Fitting an antibody to the RapGH repressor

This site on the RapGH repressor from Eubacteriales poses a problem of mixed chemistry. Small nonpolar side chains on a helix lie near a cluster of acidic and basic ones, so a binder has to cover greasy surface while accommodating both signs of charge.

The target sequence is: MDDATLAVVIGDNIRKYRERANLTQGQLAEQAGVGTAFISRVERGEKMMKLKTLYAIADALQVGFDALVYQEHHNVSSQNIIKMLSNKSPEFISGVEQLVRVCIDQFDKEDL

The starting binder is an antibody Fv with heavy and light variable domains: VH: EVQLVESGGGLIQPGGSLRLSCAASGLDFRYSQFSWVRQAPGKGLEWVSVIWHNGNINYADSVKGRFTISRDNSKNTLYLQMNSLRAEDTAVYYCARRLYGDFSWGQGTLVTVSS VL: DIQMTQSPSSLSASVGDRVTITCQASQDIDDSVNWYQQKPGKAPKLLIYDASKLQTGVPSRFSGSGSGTDFTFTISSLQPEDIATYYCQQIGDERWTFGQGTRLEIK

Co-folded model of the target and the binder:
Amino acid sequence: MDDATLAVVIGDNIRKYRERANLTQGQLAEQAGVGTAFISRVERGEKMMKLKTLYAIADALQVGFDALVYQEHHNVSSQNIIKMLSNKSPEFISGVEQLVRVCIDQFDKEDL
Amino acid sequence: EVQLVESGGGLIQPGGSLRLSCAASGLDFRYSQFSWVRQAPGKGLEWVSVIWHNGNINYADSVKGRFTISRDNSKNTLYLQMNSLRAEDTAVYYCARRLYGDFSWGQGTLVTVSS
Amino acid sequence: DIQMTQSPSSLSASVGDRVTITCQASQDIDDSVNWYQQKPGKAPKLLIYDASKLQTGVPSRFSGSGSGTDFTFTISSLQPEDIATYYCQQIGDERWTFGQGTRLEIK
């Protein structure tokens, strides 16, 4: 993925989660310790940011890096699985991981 | 190489309509931002309109309601539909493209609105 | 809209002079300023983007500085081919504006 495509994907995701959180660009900028124009430019895909700034934005939006750096439709089935696991205990998730390993062994025979 | 070529300019009477085109080549059209910027004879640059990759659009107040920007990603072409033209719309119209750190301008097309 | 106040509107300088042009934004736009050169009959050419970044292929005598509301464009040693009109542009929001321009002439 080249820099231009990545900047557009990250910017679109930041705008999406900011709007879902009912934050203005100025409010997000304040929480992330950056200028309002910087947030506007990032959302338009015009700027890339350092990892520290992305962390501050992700923290302000209360989302993980994967929510900001992947395209929304990258893998709909994987996103559905992640959603099904929300609010599950660590023990439940560990069990699901074991099931996934069994499925890899059954449906993907390539040696790891 | 990135190339932007404007066309559709000409002489038109007040109240008339024109459609400008900007044919783009050598670029990633899908993620590009496009804008129209105009320059009246002997005057400065004036931003007219912008369309982003996600379809968001904005207009300068002087043209809002009369001009419509659009893009056709399948033809790599940007459009400006200009209706209800006035003498003050006389200008060279440039298309401009931005994708991240890449900037390009066309050569311009002249629109003259005169009786 | 964010207004850009550019000064001076015109200036004359000698070859080799240091030339300075300023723009003031009506509100904080961080580093969201581009600087353009336009020669008669030609399309504008981007020289400086994001207040201080030199566009590829642009000579190093051109520079920009500033953040917030006050921005400066400088030619460190004026050359005969630098005769042009120069514009600042704000891109800090979704409704862009240009300064009025500065006509630069050689004495």
């Amino acid at each position: 993925m080249d820099d231009a495509t990545l900047a557009v994907v990250i910017g679109d995701n930041i705008r999406k989660y900011r709007e879902r959180a009912n934050l203005t660009q100025g409010q997000l900028a304040e929480q992330a310790g950056v200028g309002t124009a910087f947030i506007s430019r990032v959302e338009r895909g015009e700027k890339m940011m350092k990892l520290k700034t992305l962390y501050a934005i992700a923290d302000a939006l209360q989302v993980g890096f994967d929510a900001l750096v992947y395209q929304e439709h990258h893998n709909v089935s994987s996103q559905n699985i992640i959603k099904m696991l929300s609010n599950k205990s660590p023990e439940f998730i560990s069990g699901v991981e074991q099931l996934v390993r069994v499925c890899i062994d059954q449906f993907d025979k390539e040696d790891l | 190489e990135v190339q932007l070529v404007e066309s559709g300019g000409g002489l038109i009477q007040p109240g008339g309509s024109l459609r400008l085109s900007c044919a783009a080549s050598g670029l990633d059209f899908r993620y590009s931002q496009f804008s129209w910027v105009r320059q009246a004879p002997g005057k400065g640059l004036e931003w007219v309109s912008v369309i982003w990759h996600n379809g968001n659009i904005n207009y300068a107040d002087s043209v809002k309601g009369r001009f419509t920007i659009s893009r056709d990603n399948s033809k790599n072409t940007l459009y400006l539909q200009m209706n209800s033209l006035r003498a003050e719309d006389t200008a060279v119209y440039y298309c401009a493209r931005r994708l991240y750190g890449d900037f390009s301008w066309g050569q311009g097309t002249l629109v003259t609105v005169s009786s | 809209d964010i207004q850009m106040t550019q000064s001076p509107s015109s200036l004359s300088a000698s070859v080799g002079d240091r030339v300075t042009i300023t723009c003031q934004a009506s509100q904080d736009i961080d580093d969201s300023v581009n600087w353009y050169q336009q020669k008669p009959g030609k399309a504008p050419k981007l020289l400086i983007y994001d207040a201080s970044k030199l566009q590829t292929g642009v000579p190093s005598r051109f520079s920009g500085s500033g953040s917030g509301t006050d921005f400066t464009f400088t030619i460190s040693s004026l050359q005969p081919e630098d005769i042009a009109t120069y514009y600042c542009q704000q891109i800090g929001d979704e409704r862009w504006t240009f300064g009025q321009g500065t006509r630069l002439e050689i004495k």

Numbering runs sequentially along each chain, with no antibody scheme, and residues marked heavy or light belong to the binder. All structures and outcomes here are computed predictions, not measurements. Each variant is built on and compared with the reference, the best design so far.

Imagine a variant that differs from the start only by heavy R98I/G101Q. Heavy R98 forms a salt bridge and a backbone hydrogen bond with target E46 but lies near the like charge of target R41; heavy G101 has no steady contact. How would affinity compare? It is predicted to be higher, and this variant becomes the reference. The isoleucine only grazes target E46, and the glutamine target D3, while heavy Y100 gains a backbone hydrogen bond to target G45. Relief of charge repulsion may outweigh the lost salt bridge, though neither mutation is tested alone.

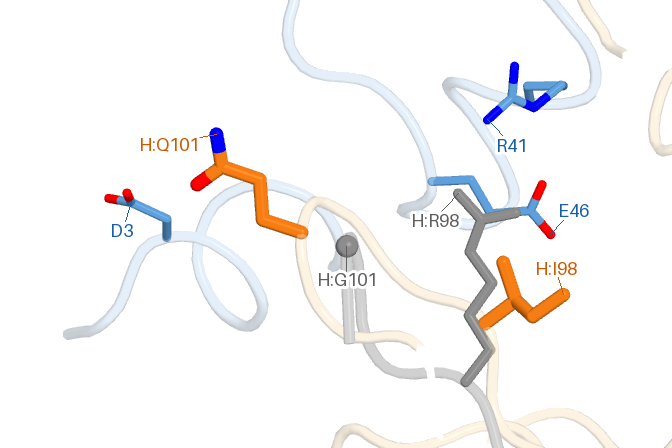
Heavy R98I/G101Q beside target D3, R41 and E46, with old side chains gray, new ones orange and target residues blue. These views use one predicted model apiece and draw its polar contacts as dashes; only those that persist from model to model count as bonds in the text.

Heavy Y31 rests against target T5, V8 and V9, heavy W52 lies against target R15 and R44, and heavy N56 brushes R15. What does heavy Y31I/W52F/N56R do for binding? It improves it in the prediction, and all three mutations carry forward into the reference. The isoleucine covers target A4, T5 and V8, the phenylalanine keeps target R44, and the arginine lies along target R15 despite their like charges. A compact aliphatic side chain plausibly suits the small helix residues, but the credit is shared.

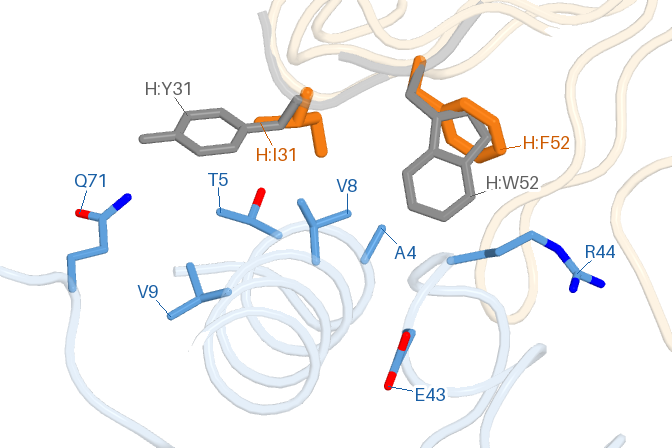
Heavy Y31I/W52F near target A4, T5, V8, V9 and R44.

Heavy Y100 spans target D3, A7, E46, K47 and M48, besides its bond to G45, whereas light D93 only skims target S40 and R44. What is the outcome of heavy Y100N with light D93G? A large reduction in predicted binding. The asparagine reaches only target A4, and a new backbone hydrogen bond from the glycine to target R44 does not compensate. Losing the broad ring that bridges helix and loop is the likeliest cause.

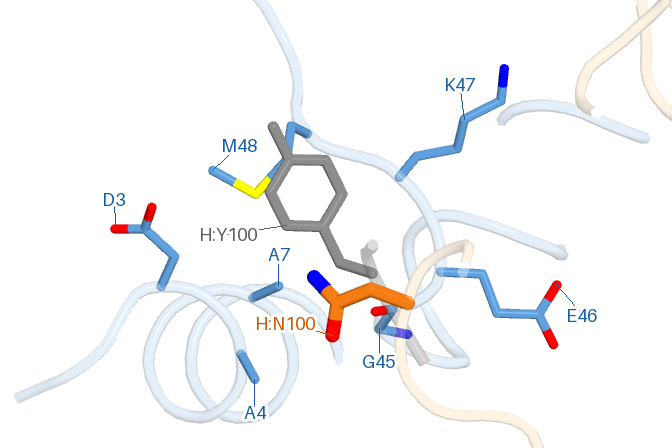
Heavy Y100N among target D3, A4, A7 and G45 to M48.

Heavy I31 covers target A4, T5 and V8, heavy Y100 bridges helix and loop, and light I91 leans on target R41 while its backbone bonds to R44. What does heavy I31F/Y100R with light I91W do to affinity? It sharply reduces the predicted value. The tryptophan adds target E46, but the phenylalanine loses target A4 and the arginine touches only A4 and E46. Length alone apparently cannot replace the tyrosine ring, although the other mutations may contribute.

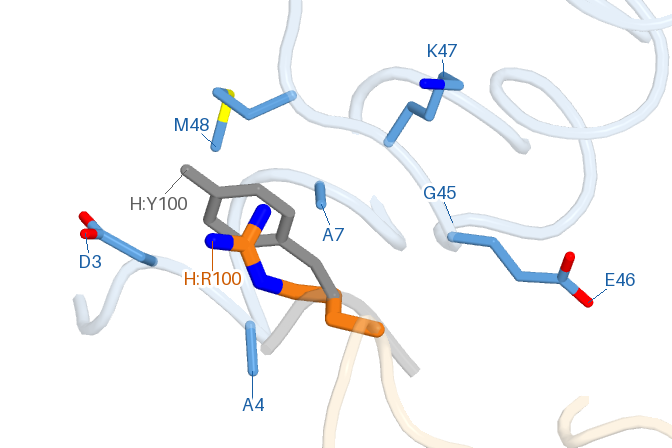
Heavy Y100R among target D3, A4, A7 and G45 to M48.

Heavy Q33 hydrogen-bonds to target E46 and the R44 backbone, heavy H53 touches target V8 and bonds to D12, and heavy Q101 grazes target D3. Is heavy Q33E/H53R/Q101F predicted to be the better binder? No, it is predicted worse. The arginine makes a salt bridge with target D12, and the phenylalanine adds little. The glutamate, however, gives up both hydrogen bonds and puts negative charge beside target E46, which probably costs more than the bridge returns.

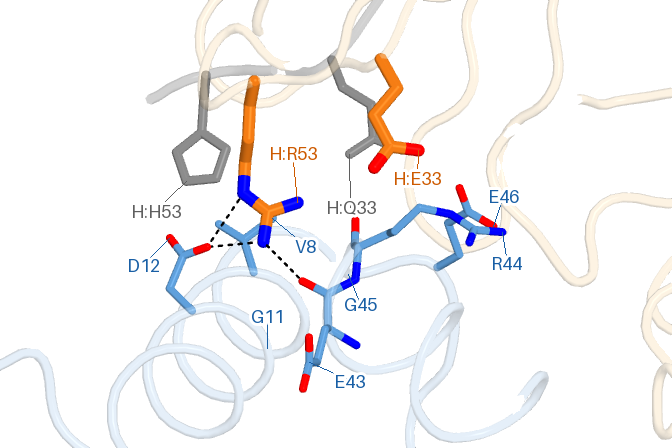
Heavy H53R/Q33E near target V8, D12, E43, R44 and E46.

Heavy I98 now sits against target E46, and light G92 makes a backbone hydrogen bond to target S40. Is complex formation favored by heavy I98V with light G92R? It is predicted to be disfavored. The shorter valine scarcely reaches target E46, while the arginine adds contact with target A37 and a backbone bond to R44. Looser packing could be responsible, as could a positive charge near target R41 and R44.

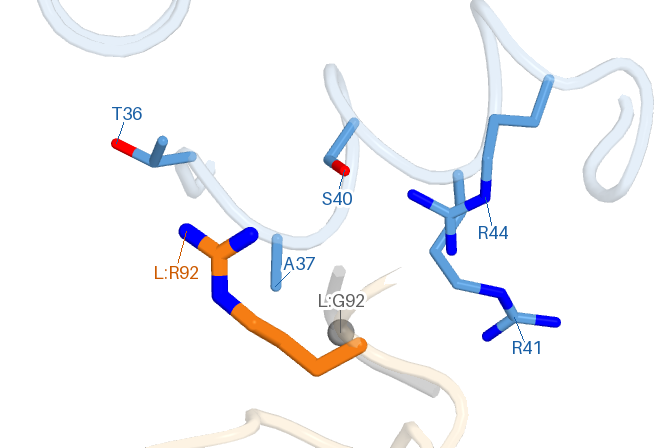
Light G92R near target A37, S40, R41 and R44.

Now imagine light G92R paired with heavy F52H, where the phenylalanine lies against target R44 and the glycine bonds to target S40. How would affinity compare? It is modelled as lower than that of the reference. The histidine still meets target R44 and the arginine repeats its added contacts, but heavy I98 slips off target E46. Two losses cast suspicion on light G92R without isolating it.

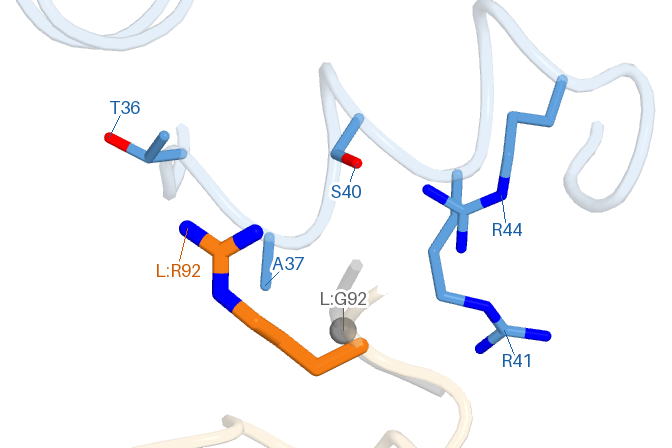
Light G92R, from the variant with heavy F52H, near target A37, S40, R41 and R44.

Heavy D28 has no steady contact, and light G92 meets target S40 through its backbone. Briefly, what does heavy D28Y with light G92Y do? It impairs predicted binding. The heavy tyrosine hydrogen-bonds to target D2 and the light one adds target A37 and R44, yet heavy Y100 loses its bond to target G45. Since this replacement is uncharged, any penalty at light 92 may concern bulk or glycine's backbone freedom more than charge.

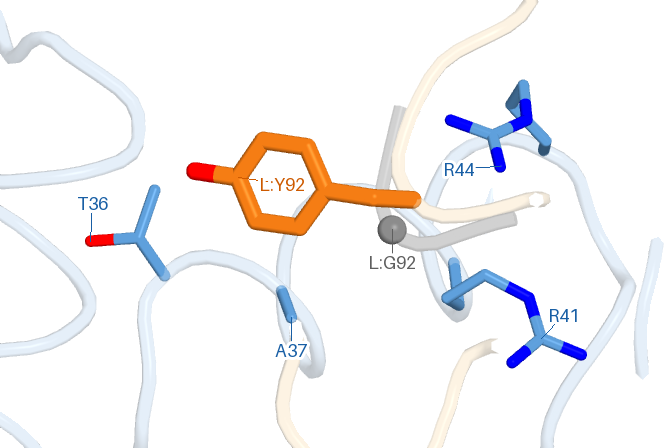
Light G92Y near target T36, A37, R41 and R44.

Heavy I31 fits against target A4, T5 and V8, while light I29 only brushes target A37. What is the outcome of heavy I31Y with light I29Y? A large computed reduction in binding. The restored heavy tyrosine hydrogen-bonds to target Q71 but misses A4, as phenylalanine did, and heavy I98 loses target E46. The light tyrosine gains nothing. Rings may fit this helix less well than isoleucine, and the light mutation may disturb its own loop.

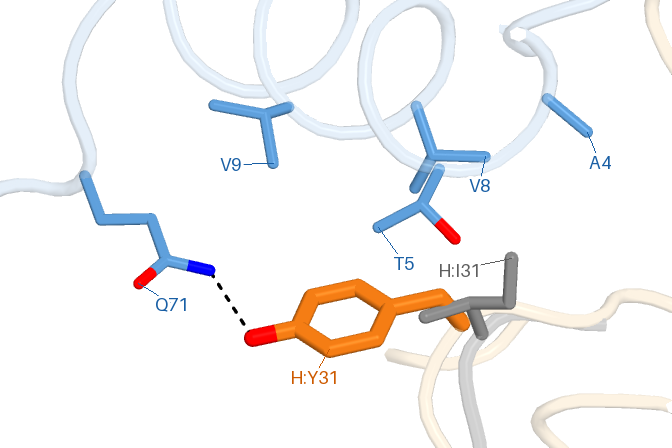
Heavy I31Y near target A4, T5, V8, V9 and Q71.

Heavy H53 touches target V8 and hydrogen-bonds to D12, and heavy R56 lies along target R15. What does heavy H53Y/R56Q do to affinity? It is expected to reduce it greatly. The tyrosine adds target R44 and bonds to the backbone of D12 and E43, but the glutamine holds no steady contact, and light G92 loses target S40. The histidine's bond to the acid, or the stacking of the two arginines, may be worth more than the new contacts.

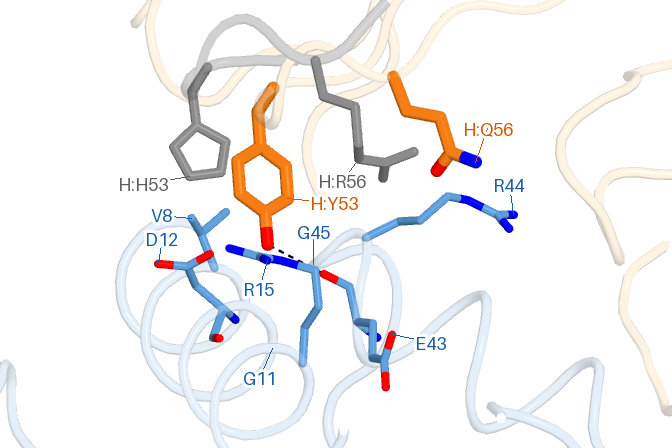
Heavy H53Y/R56Q near target V8, D12, R15, E43 and R44.

Heavy Q33 bonds to target R44 and E46, and light E94 just reaches R44. Is heavy Q33S with light E94D predicted to be the better binder? No, it is predicted comparable, so the reference stays. The serine loses all steady contact, while the aspartate forms a salt bridge with target R44. These effects may cancel, or the glutamine may matter less than its bonds suggest.

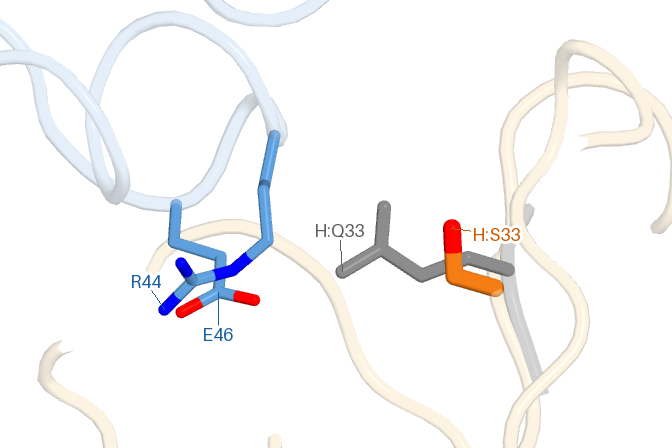
Heavy Q33S near target R44 and E46.

Heavy I98 rests on target E46, and light S32 skims target A37 and R41. Is complex formation favored by heavy I98T with light S32P? It is strongly disfavored in the model. The threonine keeps target E46 and the proline presses against R41, but light D31 loses its salt bridge to target K47 and heavy Y100 its bond to G45. Proline's rigid backbone may reshape the light loop, and the more polar threonine may add to the cost.

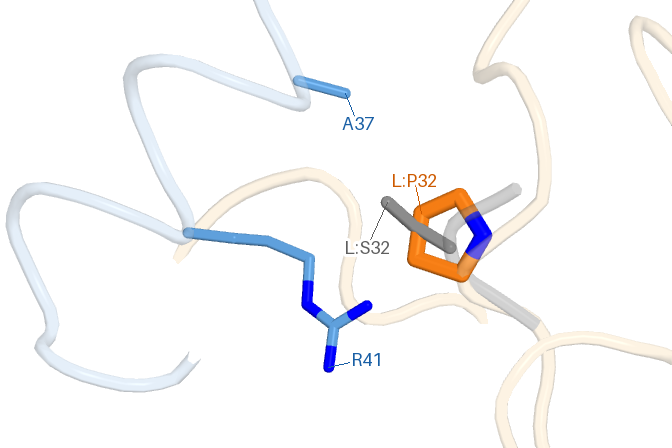
Light S32P near target A37 and R41.

Imagine heavy I98H with light D31Y, replacing the isoleucine against target E46 and the aspartate paired with target K47. How would affinity compare? It is predicted to be lower. The histidine still touches target E46, but the tyrosine finds no steady partner. Losing an acid beside the basic patch is a plausible cause, even though light E94 gains a salt bridge to target R15.

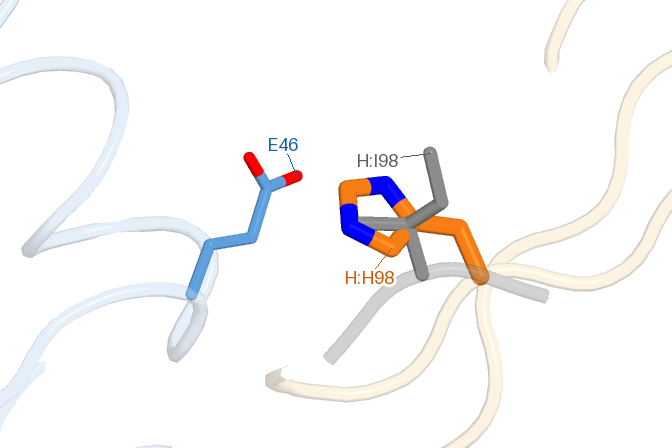
Heavy I98H beside target E46.

Heavy I98 contacts target E46, light G92 bonds to target S40, and light D93 grazes S40 and R44. What does heavy I98N with light G92S/D93P do for binding? It impairs it severely, by prediction. The asparagine gains a hydrogen bond to target E46, the serine adds a backbone bond to R44, and the proline stays peripheral. These contacts do not explain the loss, which might reflect a stiffened loop or the cost of taking a polar group out of water.

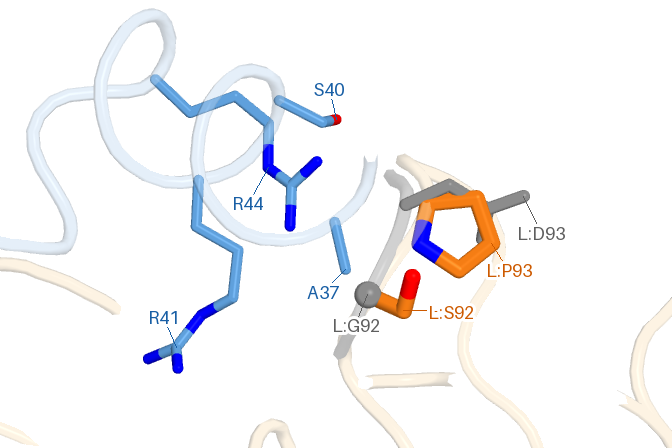
Light G92S/D93P near target A37, S40, R41 and R44.

Heavy Q101 brushes target D3, and light S32 brushes target A37 and R41. What is the outcome of heavy Q101V with light S32D? A large reduction in predicted binding. The valine loses touch with the target. The aspartate forms salt bridges to target R41 and K47, but light D50 loses its own to K47. With light D31 also nearby, another acid may simply crowd and compete, though the valine could share the blame.

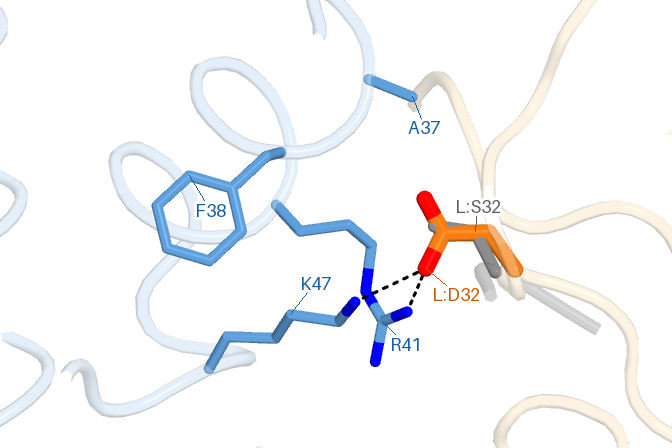
Light S32D near target A37, F38, R41 and K47.

Heavy F52 lies against target R44, and light I29 barely reaches target A37. What does heavy F52V with light I29Y do to affinity? It reduces it greatly in the model. The valine no longer reaches target R44, presumably giving up the favorable meeting of a ring and an arginine. The tyrosine again adds nothing, and its presence in two large losses leaves the cause divided.

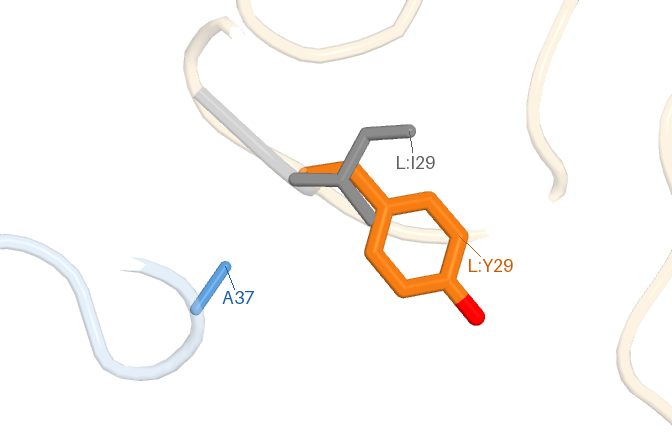
Light I29Y beside target A37.

The best design overall is the second variant, carrying heavy Y31I/W52F/N56R/R98I/G101Q and an unchanged light chain. It is predicted to bind far better than the start, with moderate confidence in the modelled interface.

Its sequence is: VH: EVQLVESGGGLIQPGGSLRLSCAASGLDFRISQFSWVRQAPGKGLEWVSVIFHNGRINYADSVKGRFTISRDNSKNTLYLQMNSLRAEDTAVYYCARILYQDFSWGQGTLVTVSS VL: DIQMTQSPSSLSASVGDRVTITCQASQDIDDSVNWYQQKPGKAPKLLIYDASKLQTGVPSRFSGSGSGTDFTFTISSLQPEDIATYYCQQIGDERWTFGQGTRLEIK

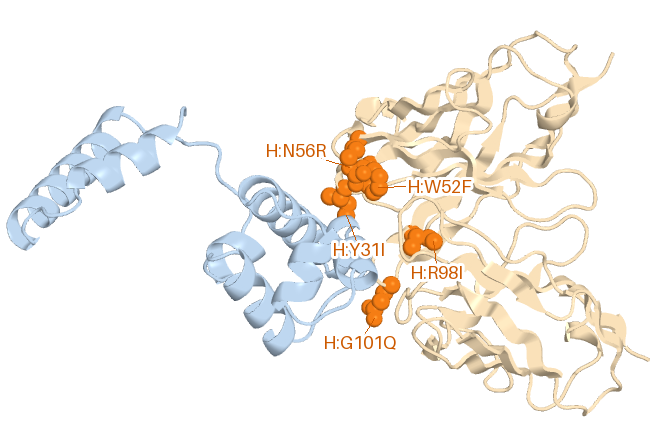
The final complex, with target pale blue, binder pale orange and side chains that differ from the start as orange spheres.

Because the mutations come in groups, preferences at single positions remain inferences. The predictions favor tyrosine at heavy 100 to bridge the target's first helix and its G45 to M48 loop, with aliphatic heavy I31 and L99 covering the helix around target V8. They favor isoleucine at heavy 98 against target E46, phenylalanine at heavy 52 against target R44, histidine at heavy 53 for target D12, and arginine at heavy 56 along target R15. On the light chain, they favor keeping D31 and D50 for the basic patch of target R41 and K47, I91 against R41, and small residues at light 32 and 92, serine and glycine respectively.

The predictions argue against an acid at heavy 33 beside target E46, an extra acid at light 32, rings at heavy 31 or light 29, and prolines at light 32 or 93. Added hydrogen bonds and salt bridges often accompany weaker predicted binding here, so weigh each new contact against the ones it displaces.